How does a small protein grip a surface that is greasy in one place, acidic in another and basic in a third? The target here is a TF-B3 domain-containing protein from Gossypium, the cotton genus; B3 domains are best known as plant DNA-binding domains. The site at issue offers nonpolar surface at L26, P27, L33, P34 and W78, acidic side chains at D81 and E82, and basic ones at R36, R41 and K44, with H83 and Y85 close by. The binder is a nanobody, which reaches the target mainly through three loops, CDR1, CDR2 and CDR3. Nothing below was measured in a laboratory: the structures and the effects on binding are all computed predictions.

Target sequence: MTEKFKVVLDQIKKEKLRFHHSGGALPTVSSDLPVRDENGRSWKFNCKSEGGNFFSLSGTEWRSFAKSKVNPMVTLYWEEDEHVYTIRVRNF

Starting nanobody: QVQLVESGGGLVRTGGSLRLSCAASGSTSGISEMKWYRQAPGLQREWIATISYRGRTYYASSVEGRFTGSRENEETVYLYLNNLEPEDTAVYYCEVYVYKSGLFYWGQGTQVTVSS

This is the structural model for those sequences.
């Protein structure tokens, strides 16, 4: 399990989250990225390359996911043995 | 270039059971989760089950306890439909994501019809 990012979401990031990814591994084609949450629900976040090893998560399912309570901290992982991205939420 | 083929649909009476199959073929390296959806006439496609690469299962509340998913191998999953009701009548679809290409693939579906 490899951490890809950990970030506190504000209102701007709840609409579109840009993050730096230096290791490759994310698809270079803009597409829906399947991400599984802690309850086993699978989300399709729109994932785009922004250039310079920056990527973004956005779209209807990203916004729906991000409607957590104020200032949630989210962590994205790559789970190598499951071949899937997973996301965890901690509200503070 | 992945092909998905669903099979095992048919006509059954209320209370009956079916086993659906989904088999992936072609360039299947990098297959991850395989998912089941269904679509009744005039309705949106509904997610009903996920079977993870390691065979973990997750279900929509509408089918939990009646449907059971399983994974034979990296390319083949089953969905066991039990205690079927007329409301389960739909075309059942399989979906796979190939993480190495970033592409989703769907089968053409298999019809399940439940008579009262």

Residues are numbered sequentially along each chain as shown, not by an antibody scheme. In the starting model, CDR1 places E33 in a salt bridge with target R36 and K35 in a hydrogen bond with S42. CDR2 meets E82 through S52, Y53, R54 and R56, while Y58 lies against R36 and G40. In CDR3, E95 pairs with K44, Y97 rests on P34, Y99 covers W78 and H83, and F104 sits among D32, P34 and K44. Each design below changes the incumbent, meaning the best design so far, and is judged against it.

The first design carries Y58P. In the incumbent, Y58 of CDR2 lays its ring against target R36 and G40. The modelled interaction gets weaker, and the starting nanobody remains the incumbent. P58 keeps no lasting contact with the target, probably because proline's small ring cannot cover the surface that tyrosine covered.

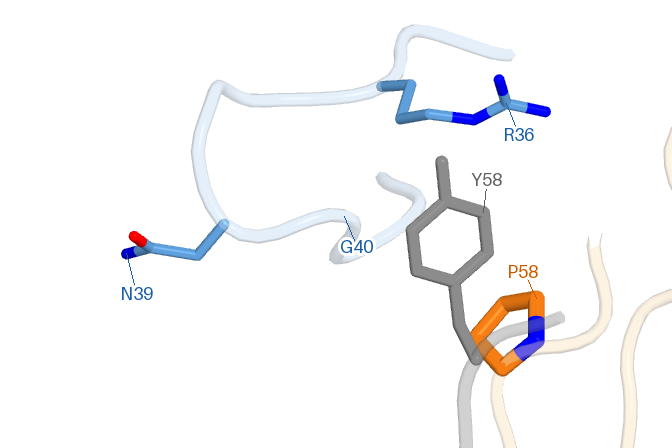
Close-up of Y58P, with the old side chain in gray, the new one in orange and target residues R36, N39 and G40 in blue. Throughout, dashed lines are the polar contacts of just the one model drawn; the text counts only contacts that most of the models share.

The next design combines S32W in CDR1 with S52D and Y58T in CDR2. S32 hydrogen-bonds to the backbone of target H83 and touches its side chain, S52 hydrogen-bonds to E82, and Y58 covers R36 and G40. Together the three substitutions are predicted to diminish binding greatly, so the incumbent stays. The model finds no reliable placement for this variant, so its new contacts cannot be read. One plausible contributor is D52, which would bring a negative charge towards the negative E82, but the three effects cannot be separated.

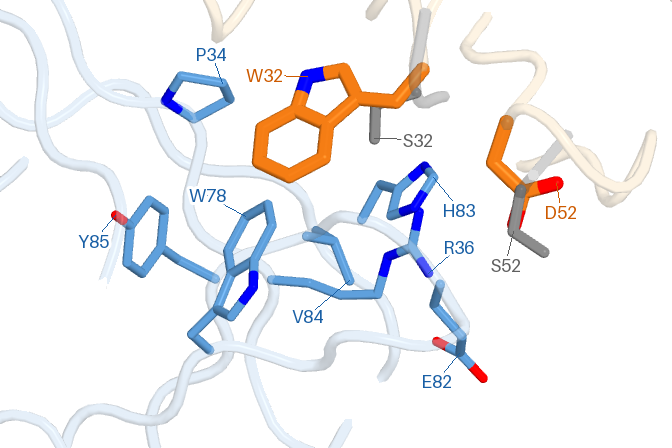
Close-up of S32W and S52D, with target residues P34, R36, W78, E82, H83, V84 and Y85.

Now consider Y58V together with Y99V. Y58 has the role just described; Y99, in CDR3, packs against target W78 and H83. The modelled interaction gets weaker, and the incumbent is unchanged. V58 only grazes G40, and V99 keeps W78 but loses H83. Both changes swap a broad aromatic ring for a small aliphatic group, which likely leaves less surface in contact. How much each one costs is unknown.

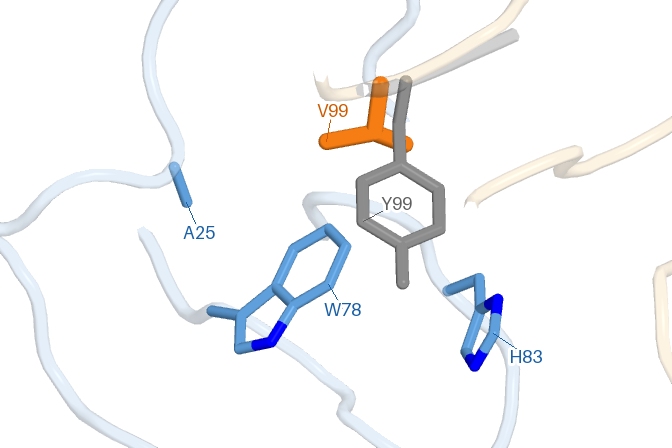
Close-up of Y99V, with target residues A25, W78 and H83.

Y53M and Y99E come next. Y53 of CDR2 forms a backbone hydrogen bond to target E82 and lies against E82 and H83, while Y99 again covers W78 and H83. The pair is predicted to leave binding about where it was, and the incumbent is kept. M53 reproduces all the contacts of Y53, whereas E99 is reduced to slight touches on W78 and H83. I31 loses its backbone hydrogen bond to H83, but E33, K35 and framework residue W47 gain packing on R36, S42 and G40 respectively. Those gains may offset the losses.

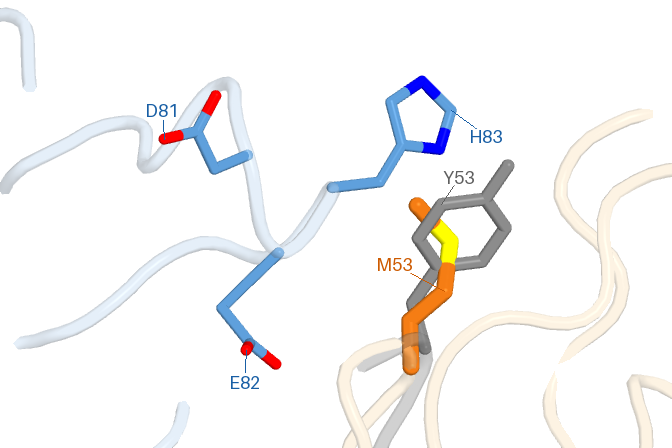
Close-up of Y53M, with target residues D81, E82 and H83.

S32Y is a single substitution in CDR1. S32 offers a side-chain hydrogen bond to the backbone of target H83 and a small contact with the histidine itself. The modelled interaction gets stronger, and the S32Y design becomes the incumbent. Y32 gives up the hydrogen bond but still packs on H83, where an aromatic ring can offer more surface than serine's short side chain. The neighborhood shifts too: E33, K35 and W47 gain packing on R36, S42 and G40, while I31 loses its backbone hydrogen bond to H83 and Y53 its packing there. The benefit may therefore come partly from the rearrangement.

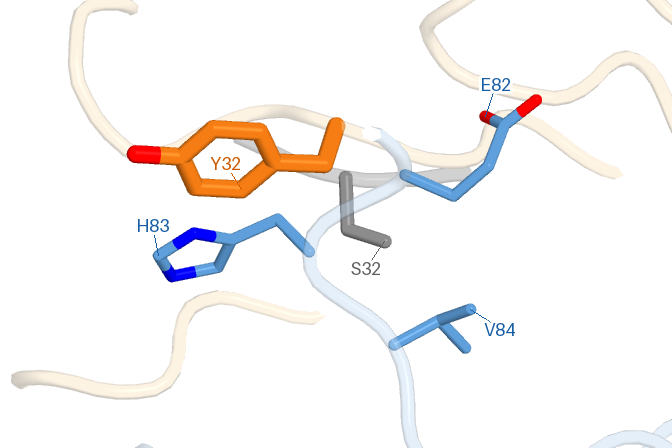
Close-up of S32Y, with target residues E82, H83 and V84.

With Y32 in place, position 58 is changed again, this time by Y58M alone. In this incumbent Y58 packs on target R36, N39 and G40. Methionine is long and nonpolar, but it has no ring and no hydroxyl. The substitution is predicted to diminish binding sharply, and the incumbent stands. No trustworthy pose emerges, so the contacts cannot say why. The loss of the aromatic ring is a reasonable suspect.

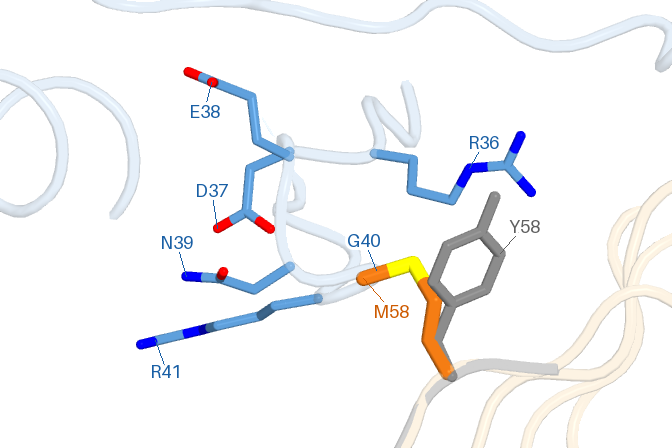
Close-up of Y58M laid onto the earlier design's pose, with target residues R36, D37, E38, N39, G40 and R41.

Y97F removes just one hydroxyl group, from a CDR3 residue that rests on target P34. The modelled interaction gets weaker, and the incumbent is retained. The contacts do not account for this neatly. F97 still packs on P34 and adds P27, Y32 picks up a side-chain hydrogen bond to the backbone of P34, and I31 regains its backbone bond to H83. Against that, E33 loses its packing on R36 and V84, and W47 loses G40.

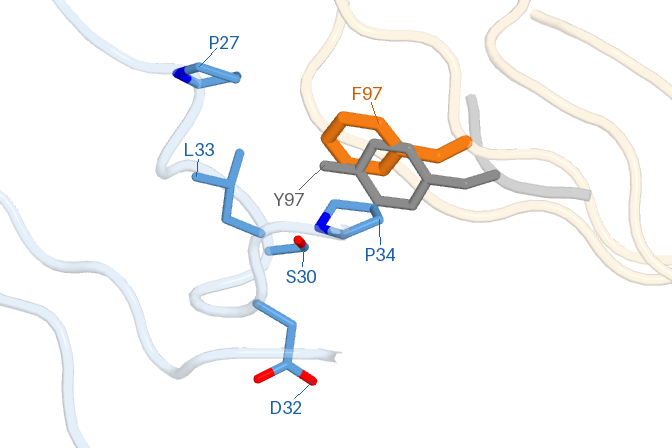
Close-up of Y97F, with target residues P27, S30, D32, L33 and P34.

E33R reverses a charge in CDR1. E33 forms a salt bridge with target R36 and also packs on R36 and V84. Binding is predicted to fall by a large margin, and the incumbent holds its place. The variant has no dependable pose, but the chemistry suggests a reason: arginine facing arginine replaces an attraction with a repulsion.

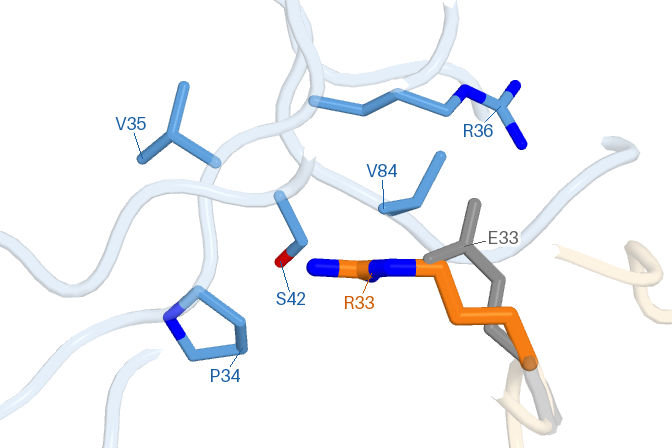
Close-up of E33R laid onto the earlier design's pose, with target residues P34, V35, R36, S42 and V84.

The following design joins Y32D in CDR1 with K100L and F104N in CDR3. Y32 packs on target H83, K100 has no lasting contact, and F104 packs on D32, P34 and K44. The modelled interaction gets much weaker, leaving the incumbent in place. With no reliable pose, the new contacts are unknown. Two aromatic side chains that touch the target have become small polar ones, which probably costs packing, though the blame cannot be divided.

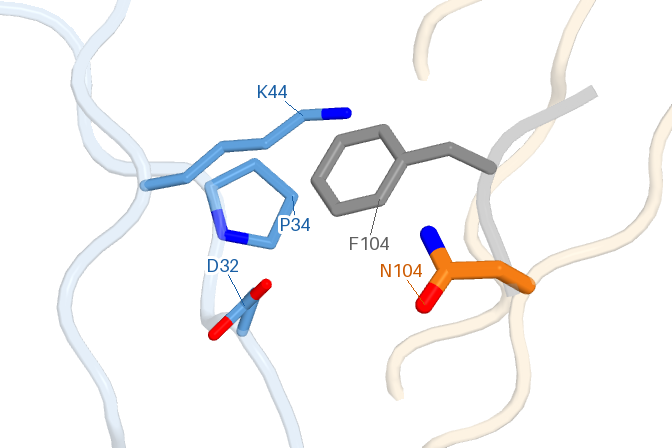
Close-up of F104N, with target residues D32, P34 and K44.

E33D and Y53R are tried together. E33 has its salt bridge with target R36 and its packing on R36 and V84; Y53 has its backbone hydrogen bond to E82 and its packing there. The prediction barely moves, and the incumbent remains. D33 keeps the salt bridge, as its retained negative charge allows, but loses the packing and sits near the like-charged E82. R53 makes no steady contact. T50 also loses a side-chain hydrogen bond to the backbone of G40, and R54 its contacts with E82. Why so many losses cost so little is not evident from the contacts.

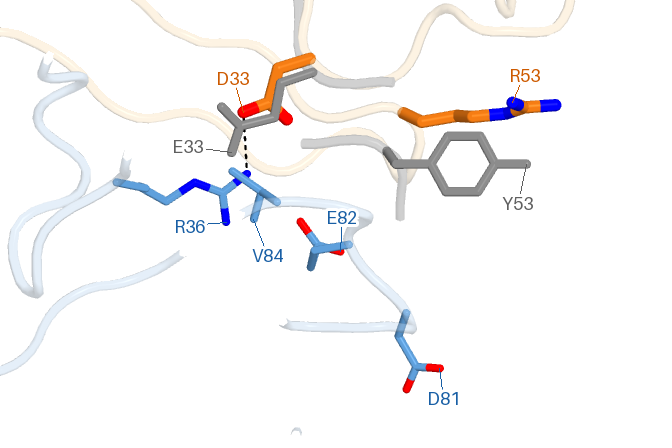
Close-up of E33D and Y53R, with target residues R36, D81, E82 and V84.

T50L and Y58R both alter CDR2. T50 hydrogen-bonds through its side chain to the backbone of target G40, and Y58 packs on R36, N39 and G40. Together they are predicted to diminish binding severely, so the incumbent carries on. L50 merely brushes R36, and R58 keeps only G40. Y53 gains H83, but E33 loses its packing on R36 and V84, and K35 loses S42. Leucine's side chain cannot make the hydrogen bond that threonine made, which may be part of the cost.

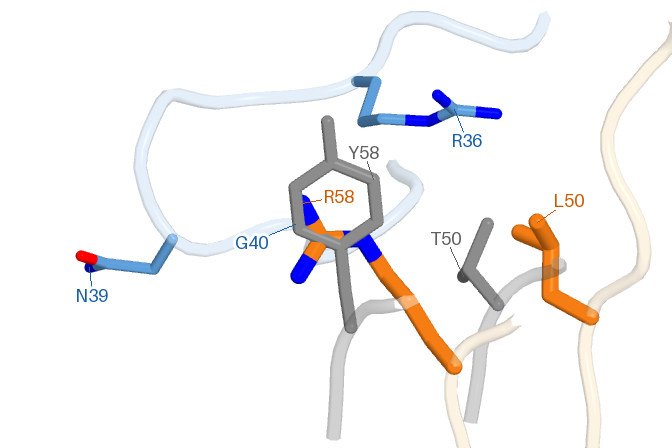
Close-up of Y58R and T50L, with target residues R36, N39 and G40.

S52N in CDR2 is paired with F104G in CDR3. S52 hydrogen-bonds to target E82, and F104 packs on D32, P34 and K44. The modelled interaction gets much weaker, and the incumbent is not replaced. Again no pose can be trusted. Glycine has no side chain with which to fill the place of phenylalanine, a likely source of loss, although N52 may contribute as well.

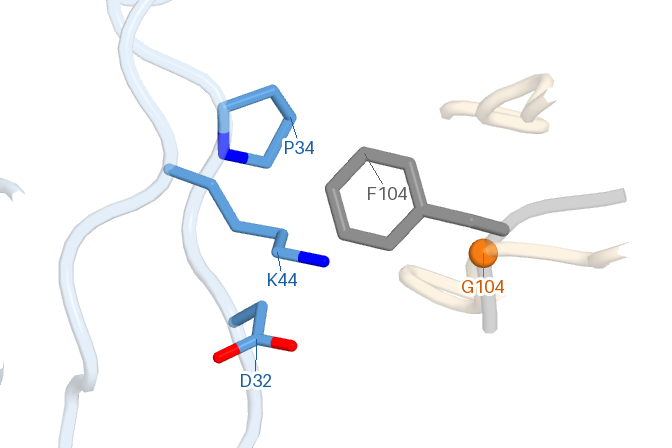
Close-up of F104G, with target residues D32, P34 and K44.

S52T and Y99W come as a pair. S52 makes its hydrogen bond to target E82, and in this incumbent Y99 packs on A25, W78, H83 and Y85. The two are predicted to boost binding, and the design carrying both becomes the incumbent. T52 preserves the bond to E82. W99 keeps every contact of Y99, adds L33, and gains a side-chain hydrogen bond to the backbone of H83. Tryptophan's larger aromatic surface probably helps, but S52T is not tested separately.

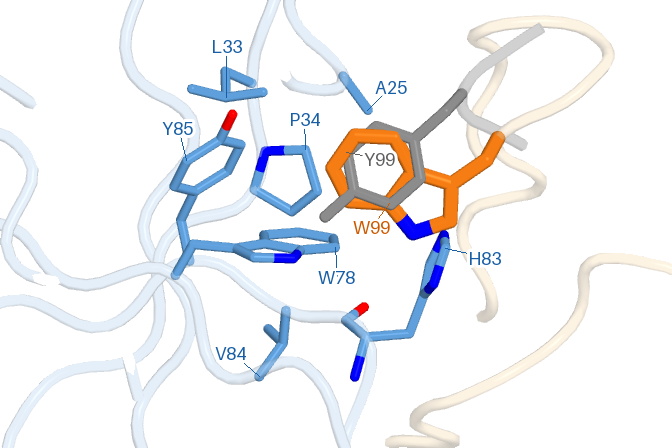
Close-up of Y99W, with target residues A25, L33, P34, W78, H83, V84 and Y85.

Y97F now returns in the new incumbent, where Y97 still packs on target P34. This time binding is predicted to stay about the same, and the incumbent is not displaced. F97 packs on P34 just as Y97 did, which fits the flat result: the ring seems to matter here more than the hydroxyl. The same substitution can evidently score differently in different surroundings.

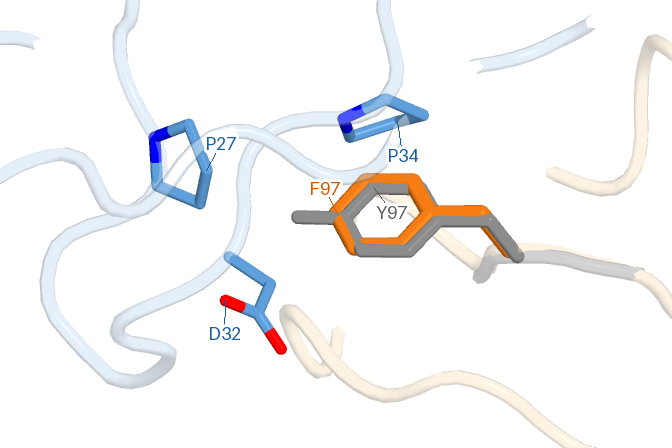
Close-up of Y97F in the later incumbent, with target residues P27, D32 and P34.

L103A trims a CDR3 residue that has no lasting contact with the target. The predicted binding is essentially unchanged, and the incumbent stays. A103 makes no steady contact either, so little was there to be lost.

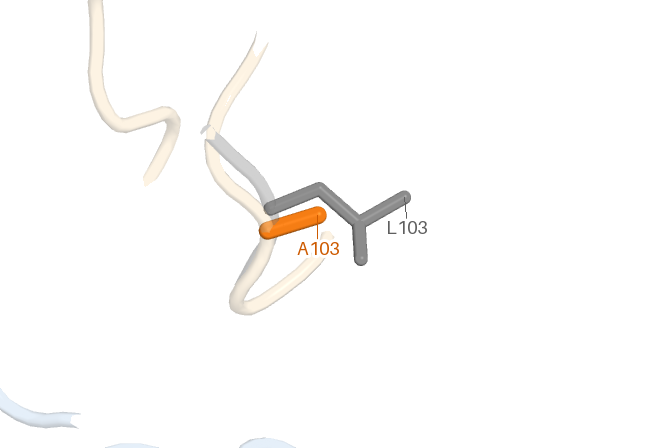
Close-up of L103A, with no target residue close enough to be drawn.

Another design brings together Y53R, Y97F and G102F. Y53 has its backbone hydrogen bond to target E82 and its packing there, Y97 rests on P34, and G102 in CDR3 touches nothing steadily. The modelled interaction gets stronger, and this triple variant becomes the incumbent. R53 has no lasting contact and F97 keeps P34, while F102 packs on L26, P27 and Y85. Elsewhere, Y32 gains packing on E82, W47 on S42, and R54 a salt bridge with E82; E33 loses packing on R36, K35 on S42, and T50 its bond to G40. The new nonpolar contact at 102 is a plausible source of the gain, but no variant isolates it.

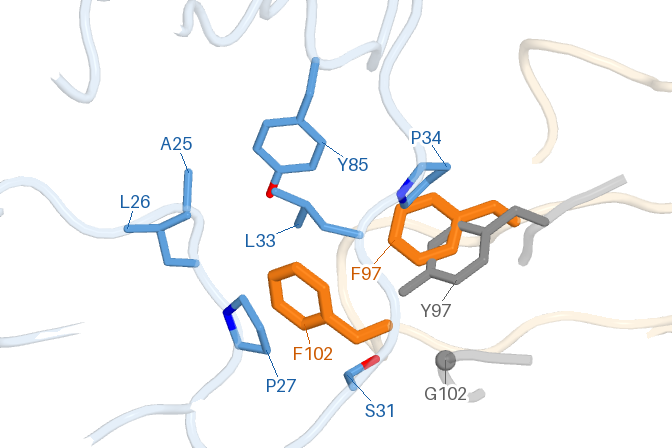
Close-up of G102F and Y97F, with target residues A25, L26, P27, S31, L33, P34 and Y85.

No further substitution follows, so this triple variant is the best design overall, predicted to bind far better than the starting nanobody. It differs from the start by S32Y, S52T, Y53R, Y97F, Y99W and G102F.

Best design: QVQLVESGGGLVRTGGSLRLSCAASGSTSGIYEMKWYRQAPGLQREWIATITRRGRTYYASSVEGRFTGSRENEETVYLYLNNLEPEDTAVYYCEVFVWKSFLFYWGQGTQVTVSS

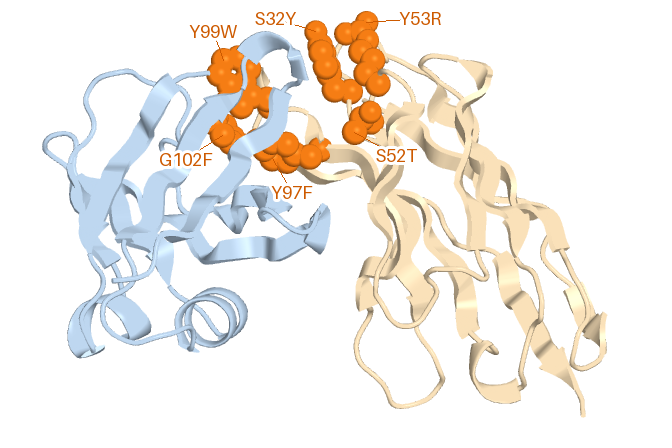
The whole final complex, with the target in pale blue, the binder in pale orange and the side chains that differ from the start as orange spheres.

What, then, do the predictions favor in a binder for this target? At 58, they favor tyrosine against R36 and G40: proline and methionine each lose ground alone, and valine, threonine and arginine appear only in weakened combinations. At 33, they favor a negative charge facing R36. Arginine is heavily penalized, while aspartate, tested only alongside Y53R, is roughly neutral.

Near H83, tyrosine at 32 beats serine; tryptophan and aspartate there occur only in poor combinations. Around W78, a large aromatic at 99 looks best, with tryptophan in the stronger designs. The evidence is mixed, since glutamate at 99 came out level when paired with Y53M. Position 97 needs a ring on P34, and tyrosine or phenylalanine may serve, depending on the surroundings. Phenylalanine at 104 seems worth keeping beside P34, as both designs that replace it with something small fare badly, though never by that change alone. Phenylalanine at 102 is a promising way to cover L26 and P27, with the same reservation.

Small hydroxyl side chains at 52 suit E82, whereas aspartate and asparagine appear only in failing combinations. Position 53 looks tolerant, and 103 accepts alanine. In the final model K35 bonds to S42, R54 pairs with E82 and E95 pairs with K44; none of these three was varied, so keeping them is prudent rather than proven. Above all, avoid placing positive charge against R36, and avoid giving up aromatic surface where the target is nonpolar.